User: The target is a DUF5615 family PIN-like protein from the Terrabacteria group.

Target sequence: MLRLLSDENFNGDIVRGLFLRQPDLDLVRVQDVGLRKVDDQAILDWAANNERILLTHDRATMPDFAYERLARGEQMAGLFVVNDRMPVRQVIDELLLLIDCSEQPEWKGVVLYLPL

Starting minibinder: QKIKFSENVLGAERKGDVYFLKVLRQDKDGVRILLKVSDDPDDPGKYYRELLVTHDEHNKLIKLFLLIRKKNQ

Predicted starting complex, target first:
């Protein structure tokens, strides 16, 4: 089971569809943990400190901050960059493949782009 | 013959052979990986290759490993 964090702008239909398919999913949203309007580096710090893989649609800047973090030798549980033009059902299917067929430590220090 | 998972190592087992992928370094241009591919029945641990791949190639390898695992479940 993966431990996930979705950022503020992550598509809520994906989150809702994931919970409908897997009600025991361990996903929290940035807005639910008091991180609204927090910059990308602070979100990455929080995700690392709480050992959560970050889900984002931000392919423009979030990956660069993650790569800078890795270059400094800083911890990261993982970053899943989901293209915001993917059909919601495909995102849900690919995220469920990851949730069901992988383990949390395997994504440490990894940036993964969806679609797979 | 269950594959034990470890940090940033993705592994799979198919017909007794163990394959793994480890991310060594990643940036906006691509992914440097260490890949174990067993295709020598006399020395299955011999084929460690360090490769620089695109993000798309990395994704295809990840998907392959996950689908092998799913089939084995």
């Amino acid at each position: 089971m993966l431990r996930l964090l979705s950022d503020e702008n992550f598509n809520g239909d994906i989150v809702r569809g994931l919970f409908l398919r897997q009600p025991d999913l361990d996903l929290v949203r940035v807005q639910d943990v008091g991180l609204r309007k927090v910059d990308d580096q602070a979100i990455l710090d929080w995700a690392a400190n709480n050992e959560r893989i970050l889900l984002t649609h931000d392919r423009a800047t979030m990956p660069d901050f993650a790569y800078e973090r890795l270059a400094r030798g800083e911890q990261m549980a993982g970053l899943f960059v989901v293209n915001d033009r993917m059909p919601v059902r495909q995102v849900i299917d690919e995220l469920l493949l990851l949730i069901d067929c992988s383990e949390q430590p395997e994504w440490k220090g990894v940036v993964l782009y969806l679609p797979l | 013959q269950k594959i034990k998972f470890s940090e940033n190592v993705l592994g799979a087992e198919r017909k007794g052979d163990v394959y793994f992928l480890k991310v060594l370094r990643q940036d906006k241009d691509g992914v440097r990986i260490l890949l174990k591919v067993s295709d020598d029945p006399d020395d299955p641990g011999k084929y460690y290759r360090e490769l620089l791949v695109t993000h798309d190639e990395h994704n295809k390898l990840i998907k392959l490993f996950l689908l092998i695992r799913k089939k084995n479940q």

Reply: All structures here are computed, as is every verdict on whether a change strengthens, weakens or maintains binding; nothing is measured.

User: The first candidate changes the binder with E7D and R69F. Loop residue E7 forms a salt bridge with the target's K108. R69, on the helix, pairs with the target's E106 and hydrogen-bonds to its C101 backbone. What happens?

Reply: This is a poorer predicted binder. D7 keeps its salt bridge, but F69 only rests against C101, and the binder's Q73 loses its hydrogen bond to the target's D100 backbone. The binder's K2 now pairs with E106, yet losing arginine's polar contacts is the likely cost.

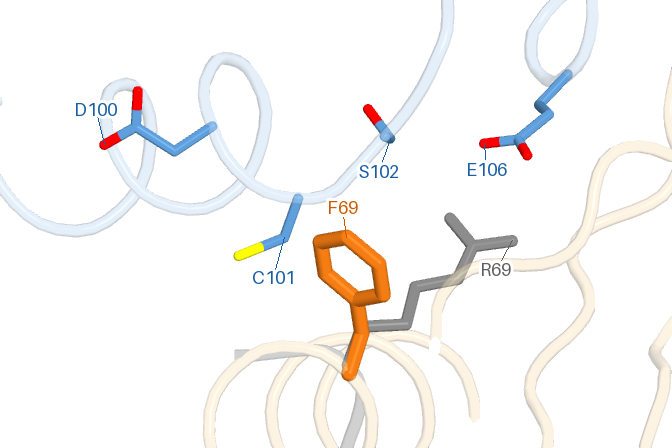
R69F near the target's D100, C101 and E106, with the old side chain gray, the new one orange and target residues blue. The close-ups each come from a single predicted structure, whose polar contacts are dashed; the text goes by what most predictions agree on, which may be fewer bonds.

User: What about F5T with L10F? F5, in a loop, lies against the target's E106, which strand residue L10 only grazes.

Reply: Predicted binding is about the same, so the starting design remains the running best. T5 still meets E106, and F10 reaches the target's S102, E106 and W107. The added contact brings no evident gain.

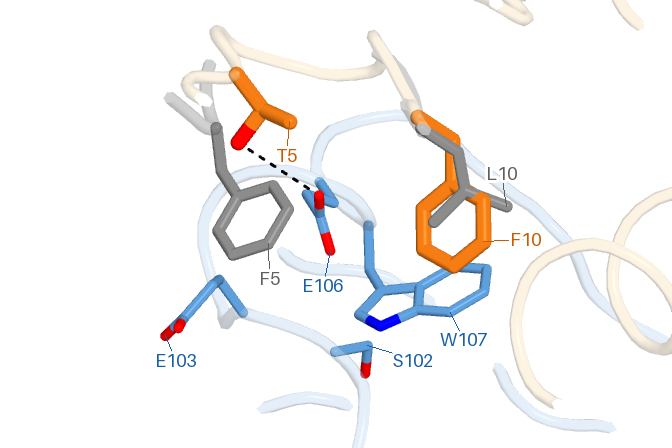
F5T and L10F beside the target's S102, E103, E106 and W107.

User: Next come F5R and K63R. F5 touches the target's E106, and K63, on the helix, its L116.

Reply: The calculation is indifferent, and neither is kept. R5 shifts to the target's P105, while R63 stays against L116, plausibly because arginine offers a long, positively tipped chain much like lysine's.

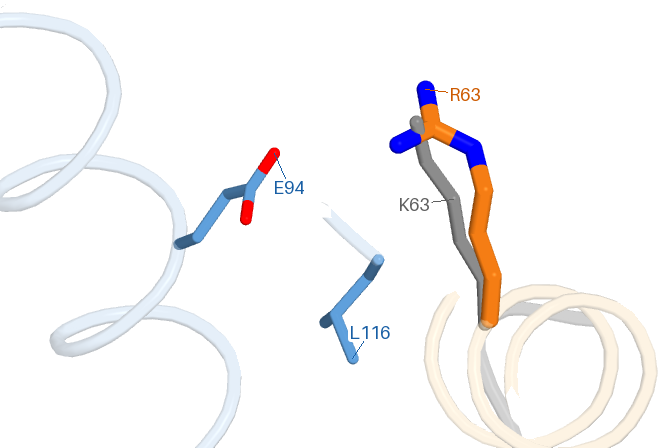
K63R with the target's E94 and L116.

User: And H55N with R69F? Helix residue H55 sits against the target's Y113, and R69 links to its C101 and E106.

Reply: The pair is strongly disfavored by the calculation. N55 still touches Y113, but F69 has no lasting contact, and Q73 again loses its bond to the target's D100. Removing arginine probably loosens this end of the helix, though the smaller residue at 55 may contribute.

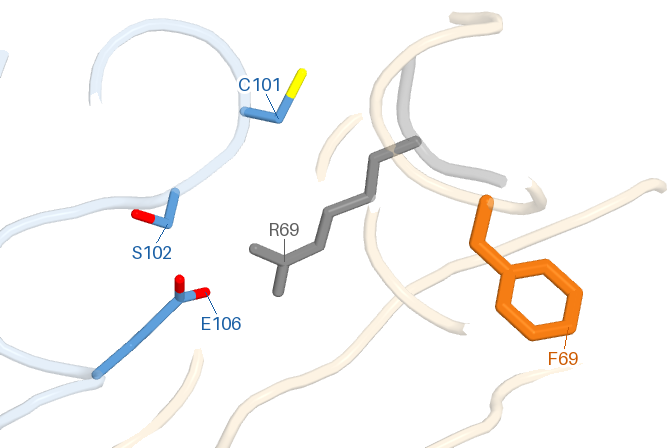
R69F beside the target's C101, S102 and E106.

User: Now the helix takes H55F, N59D, L66A and K70E. H55 touches the target's Y113, and N59 hydrogen-bonds to the backbone of its Y113 and P115. L66 and K70 both cover its L97 and C101, with L66 also reaching L98.

Reply: These are expected to hurt badly. No reliable binding arrangement emerges, so new contacts can't be read. Alanine might leave the hydrophobic patch underfilled, and the added acids might suit this acidic target poorly, but no single change can be blamed.

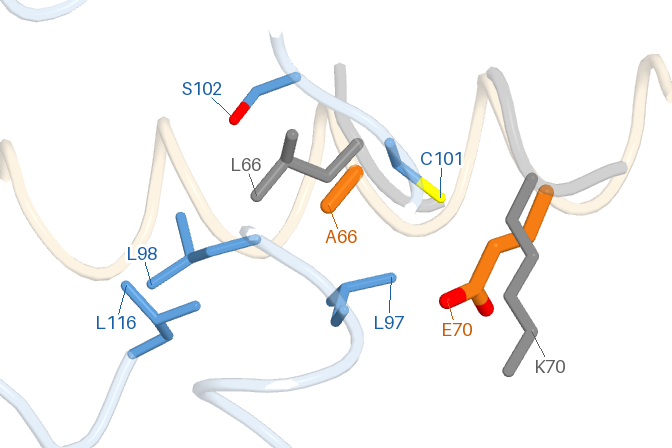
L66A and K70E, laid onto the earlier design's pose, near the target's L97, L98 and C101.

User: How do K63I and R69N fare? K63 leans on the target's L116, and R69 bonds with its C101 and E106.

Reply: They make a far poorer predicted binder, with no trustworthy placement on the target. Asparagine is short and uncharged, so it presumably can't replace arginine's salt bridge. K63I may add to the damage.

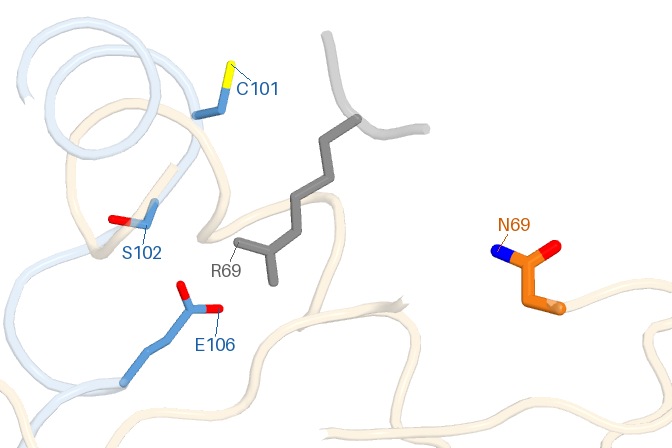
R69N, laid onto the earlier design's pose, with the target's C101, S102 and E106.

User: Consider L10F and L52F, both in strands. L10 skims the target's E106, while L52 has no regular contact.

Reply: The pair is expected neither to help nor to hurt, and is set aside. F10 again meets the target's S102, E106 and W107, while F52 stays out of the interface. Both rings appear merely tolerated.

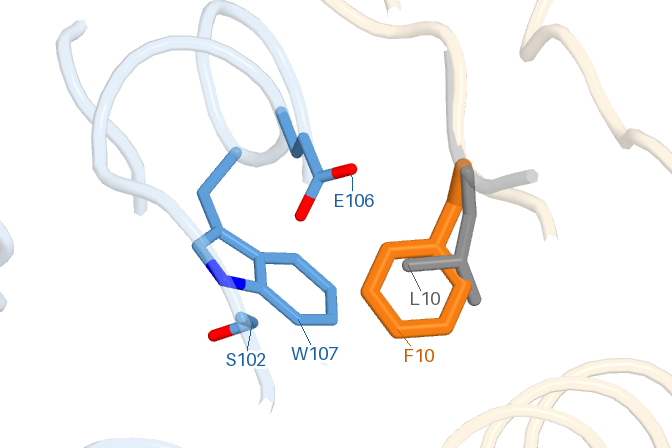
L10F next to the target's S102, E106 and W107.

User: What of F5W, V9I, G11R and L67I? F5 contacts the target's E106, which strand residues V9 and G11 hardly reach. The binder's L67, on the helix, touches the target's L97.

Reply: Predicted binding holds level, so the running best stays. W5 and I67 lose their contacts, I9 and R11 remain marginal, and the binder's L10 settles against E106. The contacts at 5 and 67 therefore seem dispensable.

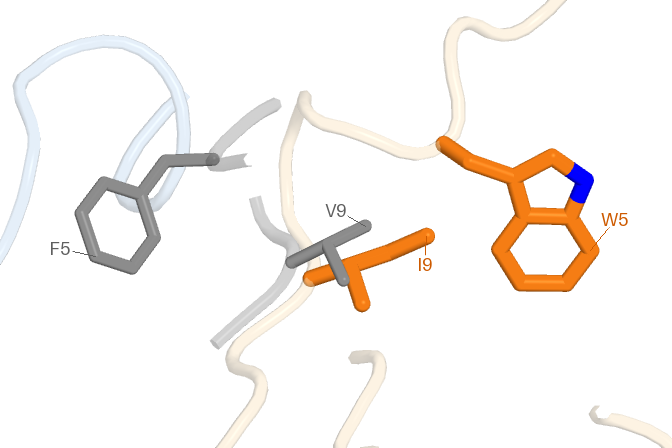
F5W and V9I, with the old binder laid onto the new pose and no target residue close enough to draw.

User: The next candidate has L66H and K70I. L66 nestles against the target's L97, L98 and C101, and K70 against its L97 and C101.

Reply: The calculation disfavors it heavily. Both positions keep those neighbors, and H66 adds the target's S102 and W107, though Q73 loses its bond to the target's D100. A polar ring may be costly to bury among leucines, however much it touches. K70I also removes a positive charge and could share responsibility.

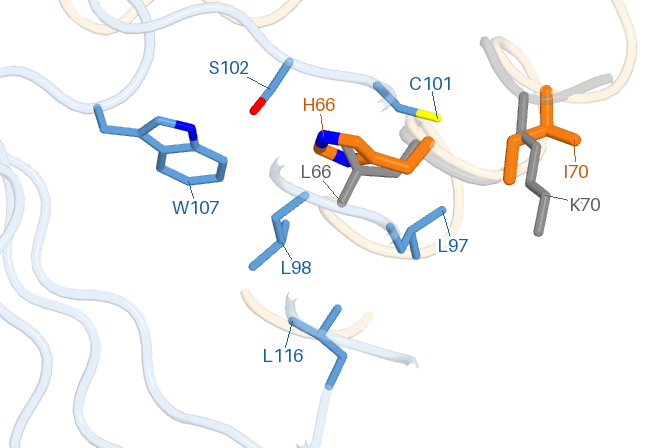
L66H and K70I against the target's L97, L98, C101 and W107.

User: How about F5R with S6Y? F5 rests on the target's E106, and its loop neighbor S6 just brushes the target's P105 and E106.

Reply: The prediction barely moves, and neither carries forward. R5 touches the target's E103 and forms a salt bridge with E106, while Y6 remains peripheral. A charge pair at an exposed edge may earn little because water competes for it.

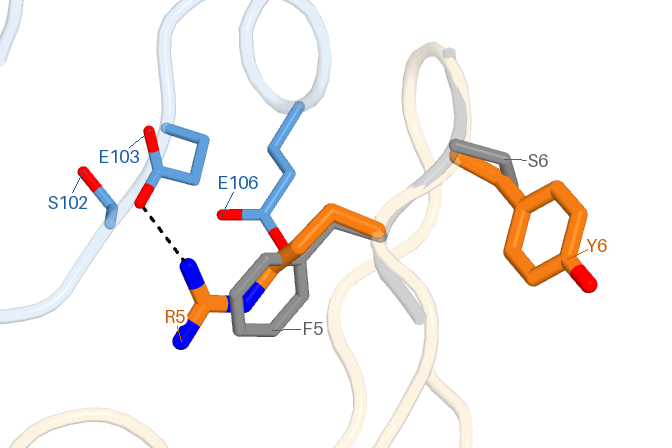
F5R and S6Y near the target's S102, E103 and E106.

User: And L10F with K36M? L10 is at the fringe of the target's E106, and strand residue K36 makes no stable contact.

Reply: This is an equivalent predicted binder, leaving the running best in place. F10 finds the target's S102, E106 and W107 once more, and M36 stays clear. Evidently the ring's extra reach is not enough here.

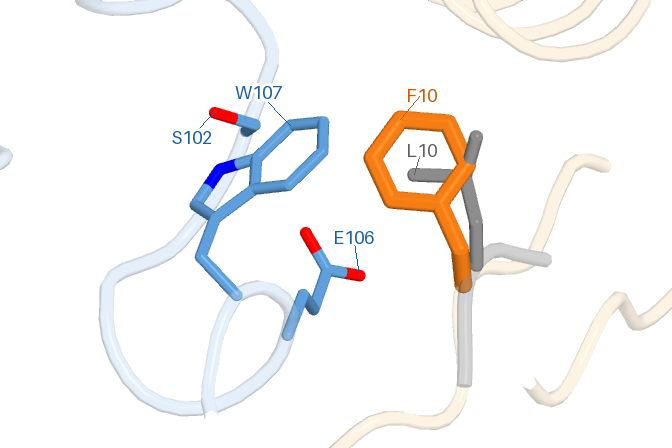
L10F alongside the target's S102, E106 and W107.

User: Now H58L and L66H. On the helix, H58 only grazes the target's V110 and V111, while L66 covers its L97, L98 and C101.

Reply: A large loss of binding is predicted, and the complex can't be modelled with confidence. Both candidates with H66 fare badly, which points toward histidine on the hydrophobic patch, although H58L's effect isn't separated.

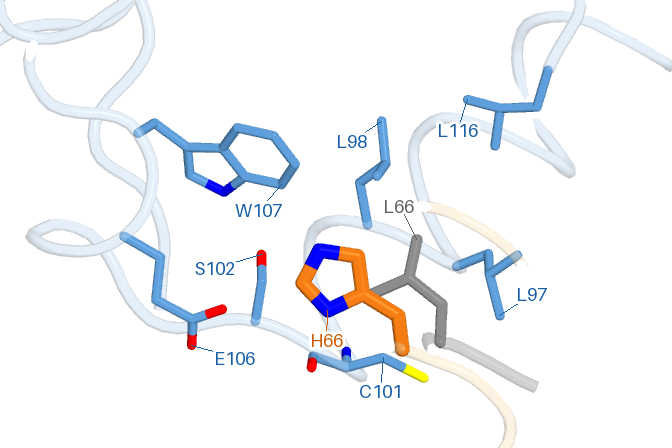
L66H among the target's L97, L98, C101 and W107.

User: What do F5T, S6E, L10F and H58F do together? F5 touches the target's E106. S6 and L10 lightly brush that same area, and H58 its V110 and V111.

Reply: They are favored by the calculation, and this becomes the running best. F58 lies against the target's V110 and L112, F10 against its E106 and W107, and T5 against its E103 and P105. E6 stays marginal, and the binder's I62 loses touch with W107. F5T with L10F was neutral earlier, so S6E or H58F seems to make the difference, perhaps in combination with them. A nonpolar ring on the target's hydrophobic strand is the likelier explanation.

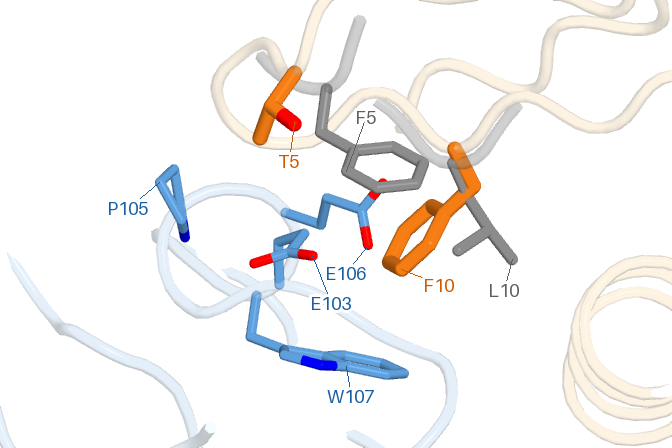
F5T and L10F with the target's E103, P105, E106 and W107.

User: On that design, what about L66S and R69K? L66 sits on the target's patch around L97 and L98, and R69 bonds with its C101 and E106.

Reply: Expect them to hurt severely; the modelling finds no convincing bound arrangement. Serine is small and polar, probably a bad match for that patch. Lysine keeps the charge but may not reproduce arginine's hydrogen bonding. Either could be responsible.

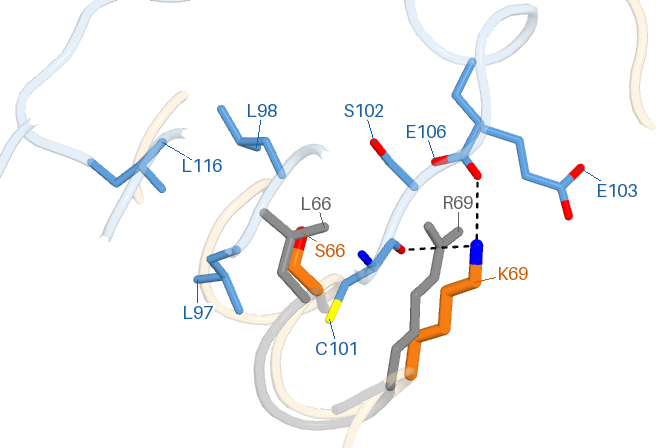
L66S and R69K near the target's L97, L98, C101 and E106.

User: Next are D17I and N59S. Strand residue D17 has no persistent contact. N59 hydrogen-bonds to the target's Y113 and P115 backbone and touches its L116.

Reply: This is a better predicted binder, and it takes over as the running best. S59 keeps the Y113 bond and L116 contact but drops the P115 bond. Elsewhere, the binder's N8 gains a backbone hydrogen bond with the target's E106, H55 meets the target's Y67, and I62 regains the target's W107. The smaller serine may let the binder seat more snugly, though I17, still away from the target, could act through the fold.

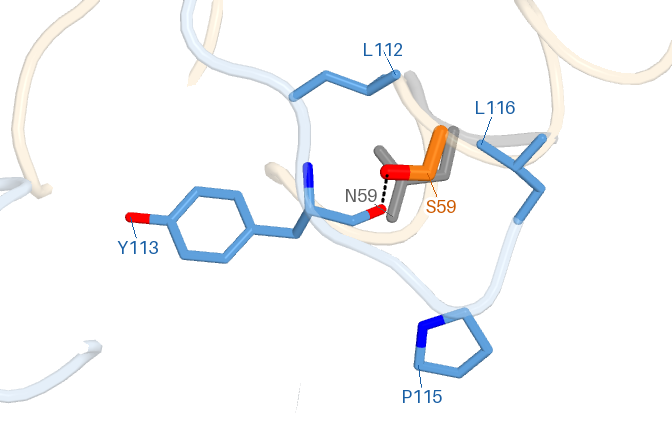
N59S beside the target's Y113, P115 and L116.

User: What about E7L, K60A, I62V and L66F? E7 pairs with the target's K108. On the helix, K60 hydrogen-bonds to the target's L116 backbone, I62 touches its W107 and L112, and L66 its L97, L98, C101 and S102.

Reply: The calculation disfavors this set, so it is dropped. L7 touches K108 and the target's P105 without a salt bridge, A60 loses contact, and V62 keeps only L112. F66 adds W107, but the binder's N8 loses its backbone bonds to the target's P105 and E106. The lost polar links plausibly outweigh the larger ring, though the changes aren't separated.

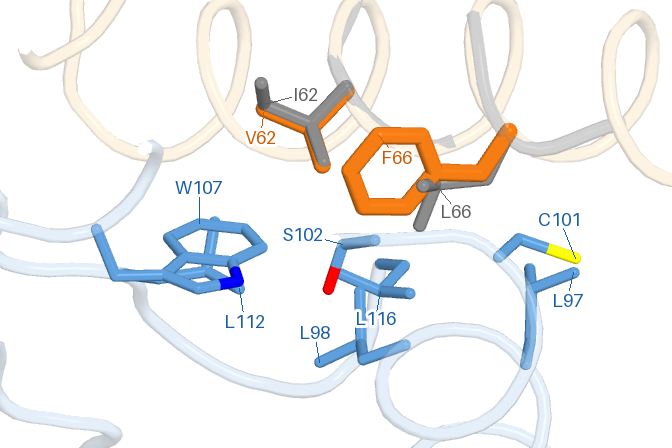
L66F and I62V with the target's L97, L98, W107 and L112.

User: Which design is best overall, and what does this target want?

Reply: The best carries F5T, S6E, L10F, D17I, H58F and N59S. It is a far better predicted binder than the start, with a confidently modelled interface.

Final sequence: QKIKTEENVFGAERKGIVYFLKVLRQDKDGVRILLKVSDDPDDPGKYYRELLVTHDEFSKLIKLFLLIRKKNQ

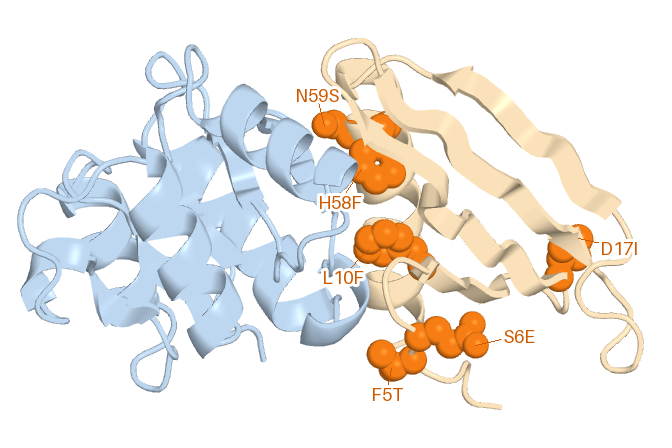
The whole final complex, with the target pale blue, the binder pale orange and side chains that differ from the start as orange spheres.

The predictions favor a helix with a nonpolar face: binder F58 on the target's V110 and L112, I62 on its W107 and L112, and L66 on its L97, L98 and C101. Polar anchors flank that face. The binder's R69 holds the target's E106 and C101 backbone, while small, polar S59 and long K60 bond to its Y113 and L116 backbone. Outside the helix, the favored designs keep an acid at binder position 7 for the target's K108, and backbone-directed hydrogen bonds from the binder's N8 and Q26. Binder positions 5 and 6 accept varied side chains, and 10 takes leucine or phenylalanine.

Because changes come in groups, individual roles remain inferences. Still, every candidate that replaces the binder's L66, R69 or K70 is disfavored. The predictions argue most against small or polar residues at 66, against giving up arginine at 69, and against trading polar anchors for extra surface contact.